# Side-chain recognition in a minibinder for immunity protein Imm1

The target was immunity protein Imm1 from Pseudonocardiaceae, or possibly one domain of it, and the binder was a helical protein of 93 residues.

Target sequence: MHVDRLRRHAAGHADGEAIHRRCNAVVALSAWFDVVAEGPTIVRTAEELEVLLDQVADLEGPTIVELFVDGDLGRAVLDVGLHGAHGILYYAGGEHRDGTLSKAVDRVDVAPVLYYYMNNDREFPADAEVSVALVRAAAHQYMETGGDRPTAVDWQPRSGN

Starting design: MFKAIIQKLQFLIEALRQEDGSFEEVAEELEDVKDSLGDEEVDSDDAQEQVKDLKKKVDKFLDDNYPDYLLDRVKDFLNVIEEFIEKRRIEFQ

This is the structural model for those sequences.
């Protein structure tokens, strides 16, 4: 399976009209975590990303915010789970369509952990939890690179290869 | 009124359609779910049936042990929709 990087024809876009003063927009993210909101939260700056991550961290229980590059549907997804001093990352798309999870440096052989995405739980192996500092650094790298898989953590296959 | 769900559905449909046609059948059915939910007075029994049927189809795609992140996303979000519809039914009975 592949992400189709063929140029989408621009017939549905009116992209000739705003070029001169907005040559390079900063990459924005679409963030999904609240099922009753009016839409996704749009994050346009690193400072807004920190505000979003703080908001999610303040929710009750381990919570996932799902990040996409705004306006780039062929780009990969980054799930950012926040759980106190810890968190979890899932990255999928591009060369990693099977999905990849963060990997703890030290092995932890304990029961799976649960994180909530929009009122539904997701189960992860315990060795995918890393420090919250690394999780936040990875979210910033994802934004700064325009959707590449962060290098702030080690990665393992979702299936455990 | 609950526009995040509709917008997320549109996002997933568009993502599925950027593939080489492998997920077009899922995209078409997901669009039918989106259309059923677009009216605030949607018949929740009909919407639940559509969601259940699509979850079964997605599960069959996933059963050949080659998971794809887009299908996992669709399944996760159908679970979200199903819970949302059920909570509204309970709260207004």
């Amino acid at each position: 399976m592949h992400v189709d990087r063929l140029r989408r024809h621009a017939a549905g876009h009116a992209d000739g009209e705003a070029i001169h003063r907005r040559c390079n927009a900063v990459v924005a993210l679409s963030a999904w975590f609240d099922v009753v909101a009016e839409g996704p939260t749009i994050v346009r700056t690193a400072e807004e990303l920190e505000v979003l991550l703080d908001q999610v961290a303040d929710l009750e229980g381990p919570t996932i915010v799902e990040l996409f590059v705004d306006g780039d549907l062929g780009r990969a997804v980054l799930d950012v789970g926040l759980h106190g001093a810890h968190g979890i990352l899932y990255y999928a798309g591009g060369e990693h369509r099977d999905g990849t999870l963060s990997k703890a440096v030290d092995r932890v052989d304990v029961a799976p952990v649960l994180y909530y995405y929009m009122n539904n739980d997701r189960e992860f192996p315990a060795d995918a939890e890393v420090s919250v500092a690394l999780v936040r650094a990875a979210a910033h790298q994802y934004m700064e690179t325009g959707g590449d898989r962060p290098t702030a953590v080690d990665w393992q296959p979702r299936s455990g290869n | 009124m609950f526009k995040a769900i509709i917008q997320k559905l549109q996002f997933l449909i568009e993502a599925l359609r950027q593939e080489d046609g492998s997920f077009e059948e899922v995209a078409e059915e997901l669009e039918d779910v989106k259309d059923s939910l677009g009216d605030e007075e949607v018949d929740s029994d009909d919407a639940q049936e559509q969601v259940k049927d699509l979850k079964k189809k997605v599960d069959k795609f996933l059963d050949d042990n080659y998971p794809d992140y887009l299908l996992d996303r669709v399944k996760d979000f159908l679970n979200v929709i199903e819970e949302f519809i059920e909570k509204r039914r309970i709260e207004f009975q």

All structures and effects described here are predictions from a model, untested by experiment.

The starting design lay against the target's strands and neighboring loops. Its first helix covered target Trp32, Phe68 and Leu73, while its fourth reached target Val77, Ala92 and Met118. Binder Lys8 and Arg73 both formed salt bridges with target Glu66. Each trial altered the parent, meaning the leading design at that point.

Trial 1. Glu83, in the fourth helix, grazed target Asn120 and was changed to Asn. The calculation favored the substitution, and it was kept. Asn83 lay lightly against target Asn119 and Asn120, and binder Phe84 gained contact with target Val35. A shorter, neutral amide may have suited this polar loop.

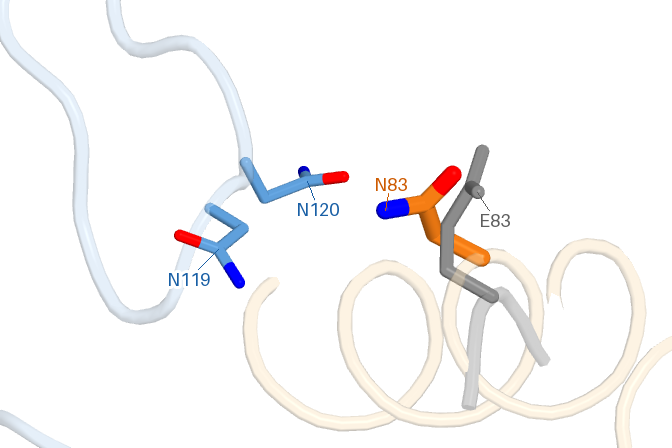
Glu83 to Asn beside target Asn119 and Asn120, with the old side chain gray, the new one orange and target residues blue. Here and below, any dashes link polar atoms that lie close in one sampled model; the text follows the consensus of the predictions, so the two can differ.

Trial 2. Four substitutions altered the fourth helix: Leu70 to Ser, Arg73 to Gln, Asn79 to Asp and Phe84 to Lys. Arg73 had paired with target Glu66 and Asp79, and Phe84 had rested on target Val35; the other two made only slight contacts. The set was expected to hurt greatly and was dropped. Gln73 touched target Val77 without the salt bridges, Ser70 lost contact, and Lys84 only skimmed target Val35. No single loss could be blamed.

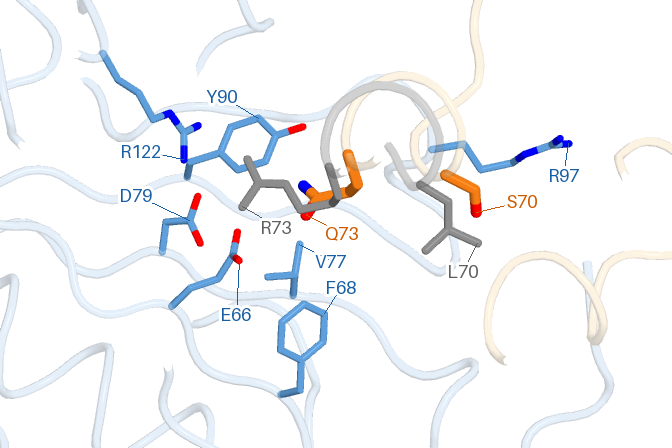
Arg73 to Gln and Leu70 to Ser, with target Glu66, Val77, Asp79 and Arg97.

Trial 3. Phe11, which lay against target Trp32, Phe68 and Leu73, was changed to Pro. This was strongly disfavored, and the parent stood. Pro11 reached only Leu73, and binder Lys3, Ala4 and Ile5 lost contacts. Proline lacks a backbone hydrogen-bond donor and probably distorted the first helix.

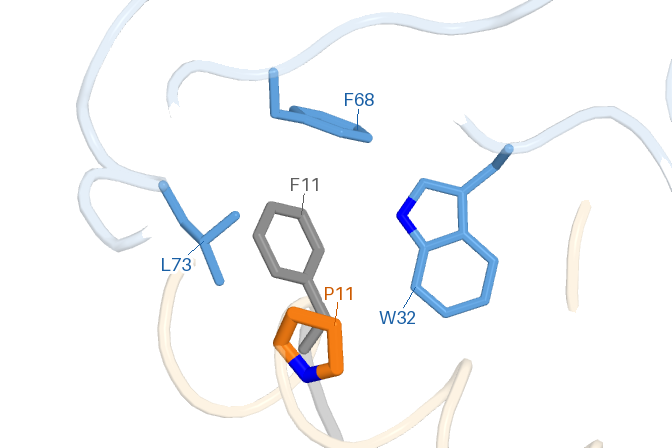
Phe11 to Pro, with target Trp32, Phe68 and Leu73.

Trial 4. Phe11 to Leu came with Glu19 to Gly, Phe77 to Tyr and Lys87 to Leu. Besides the hydrophobic contacts of Phe11, Glu19 had paired with target Arg97 and Phe77 had brushed target Tyr117 and Met118; Lys87 had no lasting partner. The calculation heavily disfavored the group, which was discarded. Leu11 lost target Phe68, and the Arg97 pairing vanished. Tyr77 hydrogen-bonded to target Glu66 while binder Lys8 lost its bond to target Tyr117, so the new hydroxyl may have disturbed that polar network.

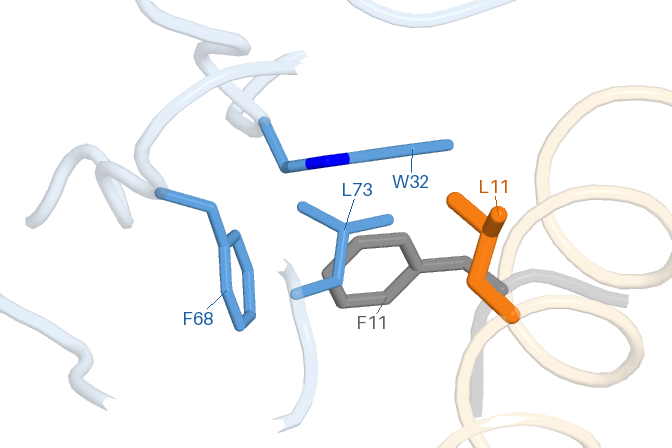
Phe11 to Leu, with target Trp32, Phe68 and Leu73.

Trial 5. Ala4, in the first helix, touched target Ala37 and shared a backbone hydrogen bond with it. It was changed to Val. The substitution was expected to help and entered the parent. Val4 kept the bond and also met target Trp32, Val35 and Gly39, apparently filling a hydrophobic space that alanine had left open.

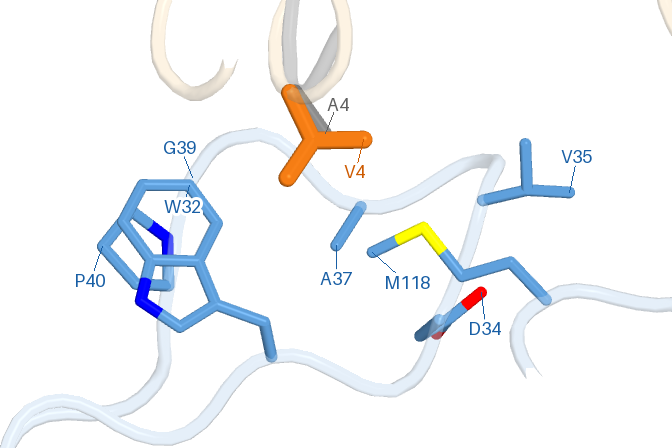
Ala4 to Val among target Trp32, Val35, Ala37 and Gly39.

Trial 6. Phe84, resting on target Val35 and Val36, was changed to Asn. The calculation was essentially indifferent, so Phe stayed. Asn84 hydrogen-bonded to target Asn119 and the backbone of Met118, which may have offset the lost hydrophobic contact.

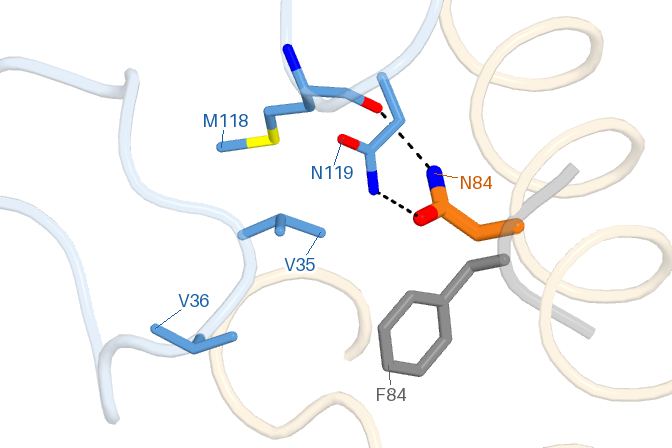
Phe84 to Asn, with target Val35, Val36, Met118 and Asn119.

Trial 7. Gln7 to Lys and Gln18 to Lys were combined with Tyr69 to Val and Arg73 to Thr. The glutamines had touched target Trp32 and Leu73 respectively, Tyr69 had spanned target Val77, Ala92, Gly93 and Arg97, and Arg73 had held its salt bridges. The set was favored, and all four were carried forward. Lys7 met target Trp32 and Gly39, Val69 settled on target Ala76, Val77 and Ala92, and Thr73 met target Phe68. Binder Met1 gained target Val35 and Met118, although Val4 lost target Ala37. Smaller side chains may have seated the fourth helix better; in this combination, the Arg73 salt bridges were dispensable.

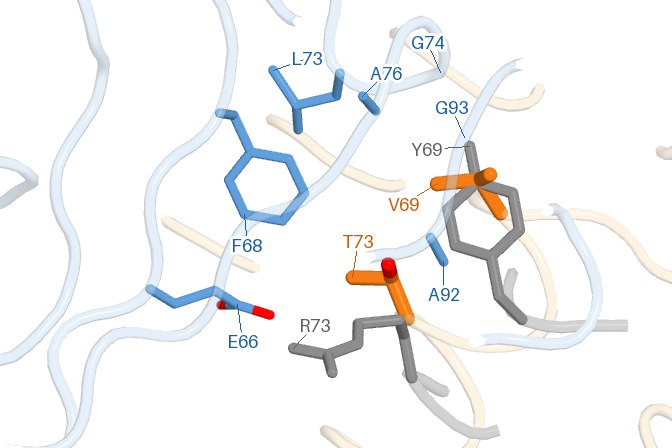
Tyr69 to Val and Arg73 to Thr, with target Glu66, Phe68, Ala76 and Ala92.

Trial 8. Asp72, in the fourth helix, formed a salt bridge with target Arg158 and was changed to Phe. Little change was expected, and the parent was retained. The ring lay against target Asp98 and binder Leu70 drew closer to target Leu73 and Gly74, perhaps compensating for the lost charge pair.

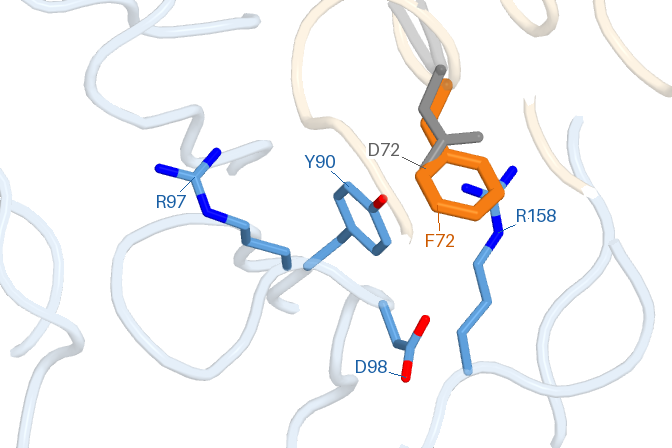
Asp72 to Phe, with target Asp98 and Arg158.

Trial 9. The first helix received Lys8 to Arg, Phe11 to Tyr and Lys18 to Arg. Lys8 had engaged target Trp32, Glu66 and Tyr117, Phe11 had covered target Trp32, Pro40 and Leu73, and Lys18 had grazed target Gly71. These changes were expected to hurt severely and were not kept. Tyr11 retained the same partners and Arg18 bonded to the backbone of target Gly71. Arg8 kept the salt bridge but lost target Tyr117, possibly because its broad guanidinium group fitted less well than an amine.

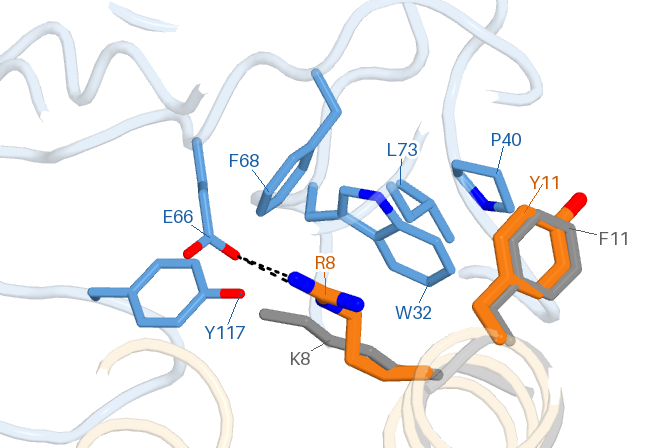
Lys8 to Arg and Phe11 to Tyr, with target Trp32, Pro40, Glu66 and Tyr117.

Trial 10. Leu12, in slight contact with target Leu73, was changed to Lys. The calculation strongly disfavored this, and Leu remained. Lys12 merely brushed target Phe68. The contacts explained little, though a charge was probably costly beside this hydrophobic patch.

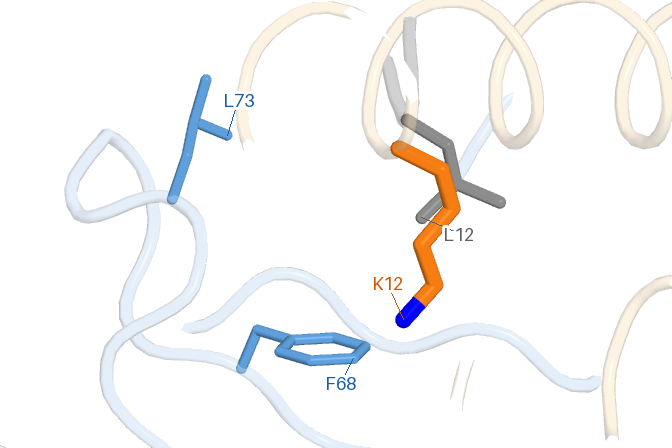
Leu12 to Lys near target Phe68 and Leu73.

Trial 11. The substitutions were Lys3 to Tyr, Val4 to Lys, Val69 to Met and Asp76 to Gln. Lys3 had paired with target Glu38, both valines had occupied hydrophobic sites, and Asp76 had skimmed target Arg122. Together they were expected to hurt greatly, and none was adopted. Tyr3 gave up the salt bridge, and Lys4 left target Trp32 and bonded to the backbone of target Phe33. Met69 kept valine's partners, and Gln76 bonded to target Arg122. A charge in the hydrophobic site at position 4 was one plausible cause.

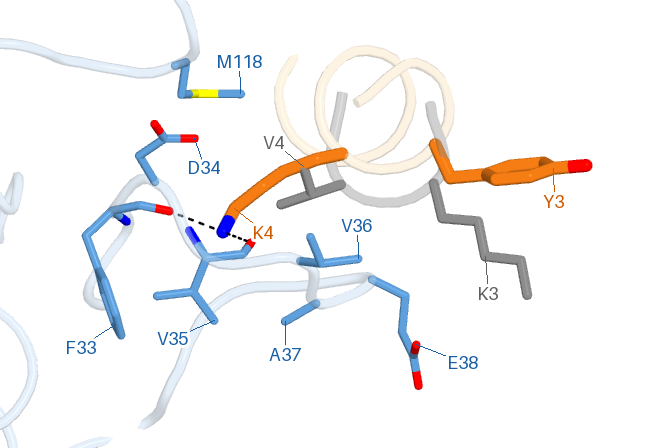
Val4 to Lys and Lys3 to Tyr, with target Phe33, Val35, Glu38 and Met118.

Trial 12. Phe11 to Leu was joined by Tyr66 to Pro and Asn79 to Glu. Phe11 had covered target Trp32, Pro40 and Leu73, Tyr66 lay in a loop without a target partner, and Asn79 had grazed target Asn120. The calculation favored the combination, which became the parent. Leu11 kept only target Trp32, Glu79 still grazed target Asn120, and binder Val69 gained target Gly74. The contacts did not account for the gain; Pro66 may have stiffened the loop before the fourth helix.

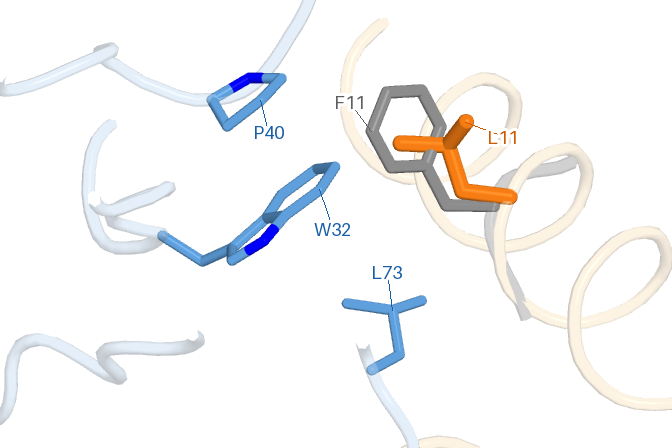
Phe11 to Leu, with target Trp32, Pro40 and Leu73.

Trial 13. Leu70, lightly touching target Leu73 and Gly74, was changed to Phe. The substitution was sharply disfavored and was set aside. Phe70 pressed more fully on both residues, but binder Met1 lost its hold on target Val35 and Met118. The larger ring may have nudged the binder out of its seat.

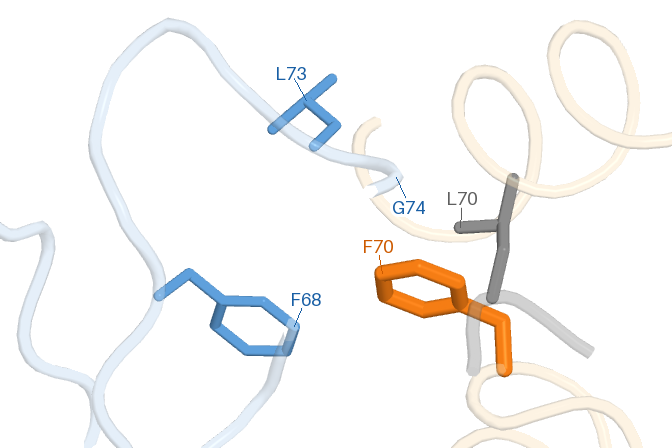
Leu70 to Phe against target Leu73 and Gly74.

Trial 14. Met1 to Gly came with Leu9 to Ser and Phe61 to Ala. Met1 had touched target Val35, Met118 and Asn119 and bonded to the Val35 backbone; the others had no persistent target contact. The set was expected to hurt, and the parent was kept. Gly1 only skimmed target Val35 and Val36. Either the lost anchor or weaker packing within the binder could have been responsible.

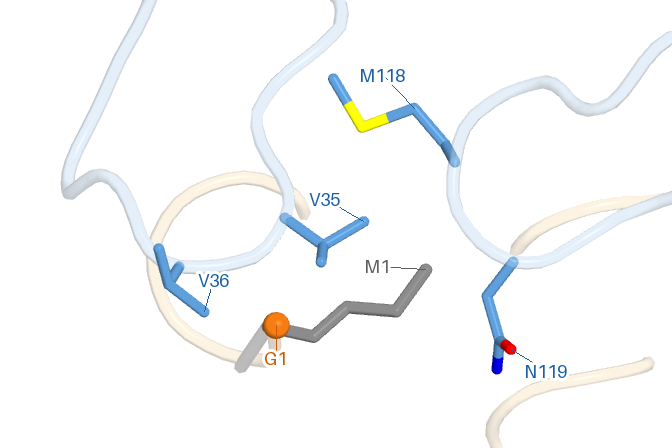
Met1 to Gly, with target Val35, Val36, Met118 and Asn119.

Trial 15. Glu40, in a binder loop clear of the target, was changed to Lys. The calculation showed no real preference, and Glu stayed. Lys40 also found no partner, which probably explained why reversing the charge mattered so little.

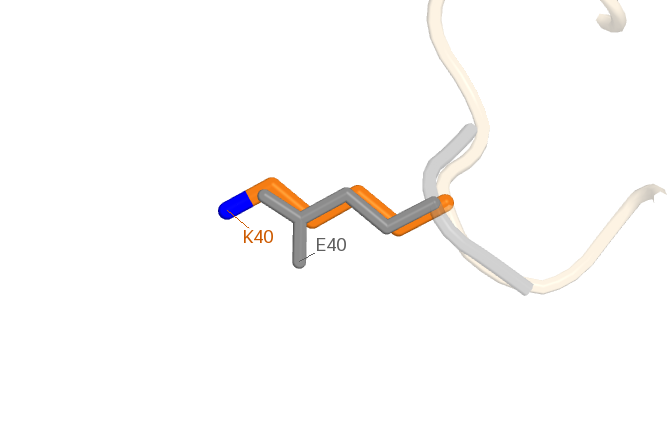
Glu40 to Lys, with no target residue close enough to be drawn.

Trial 16. Lys8 to His was combined with Ala15 to Ile, Phe77 to Leu and Lys87 to His. Lys8 had engaged target Trp32, Glu66 and Tyr117, Ala15 had rested on target Leu73, and Phe77 and Lys87 had brushed target Tyr117 and Asn119 respectively. The group was disfavored and went no further. His8 replaced the salt bridge with a hydrogen bond, Ile15 also reached target Phe68, and the binder shifted, releasing Met1 from its site. Lost charge pairing or added bulk may have contributed.

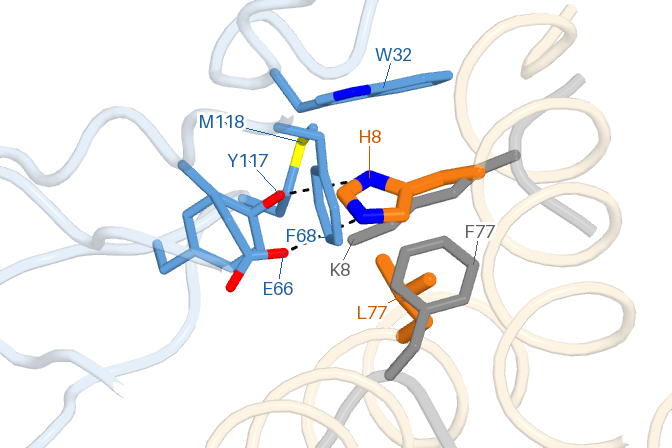
Lys8 to His and Phe77 to Leu, with target Trp32, Glu66, Tyr117 and Met118.

Trial 17. The substitutions were Met1 to Arg, Leu12 to Glu and Val69 to Leu. Met1 had held target Val35 and Met118, Leu12 had rested on target Leu73, and Val69 had met target Gly74, Ala76, Val77 and Ala92. A large penalty was expected, so the parent stood. Arg1 lost contact, Glu12 sat near the like charge of target Glu66, and Leu69 retained only target Ala92. Any of these could have hurt.

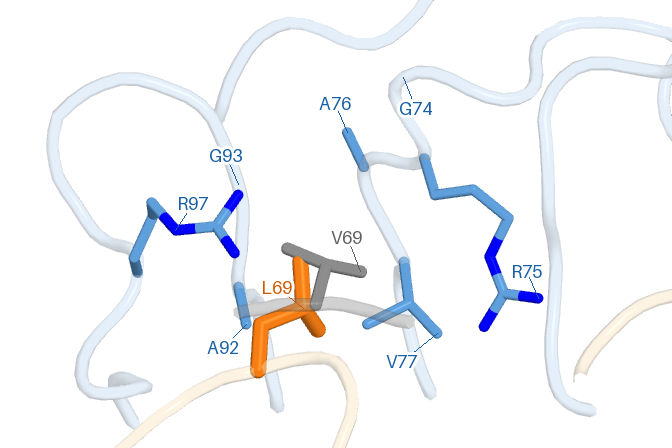
Val69 to Leu, with target Gly74, Ala76, Val77 and Ala92.

The best design came from trial 12 and also carried the substitutions of trials 1, 5 and 7. The calculation favored it greatly over the start and gave a confident model of its interface.

Final design: MFKVIIKKLQLLIEALRKEDGSFEEVAEELEDVKDSLGDEEVDSDDAQEQVKDLKKKVDKFLDDNPPDVLLDTVKDFLEVIENFIEKRRIEFQ

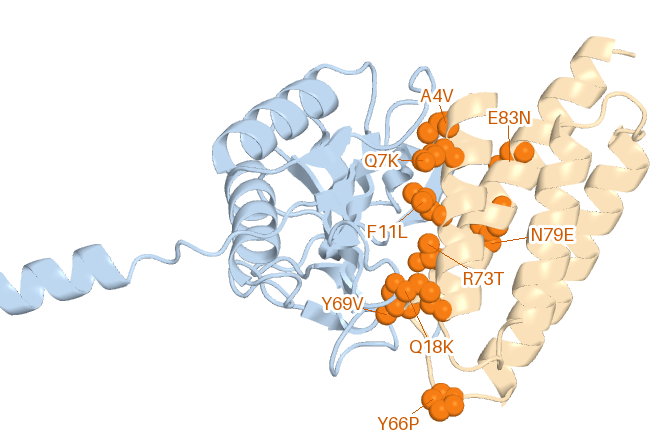
The final complex, with the target pale blue, the binder pale orange and side chains that differ from the start as orange spheres.

Against this target, the predictions favored hydrophobic side chains of modest size around a well-placed charge. In the binder's first helix, Val4 filled the site at target Trp32, Val35 and Met118, with Met1 alongside. Leu11 met target Trp32, and Leu12 and Ala15 covered target Leu73. Lys8 joined target Glu66 and Tyr117, and Lys3 paired with target Glu38. In the fourth helix, compact Val69 and Thr73 lay on target Ala76, Val77, Ala92 and Phe68, while Val80 and neutral Asn83 met the stretch from target Tyr117 to Asn120. Binder positions 40, 72 and 84 tolerated quite different chemistry.

The clearest predicted liabilities were proline at binder position 11, a charge at 12 and an aromatic ring at 70. Replacing Met1 or Lys8, charging position 4 and enlarging Val69 were also disfavored, but only in combination with other substitutions, so those cautions were less certain.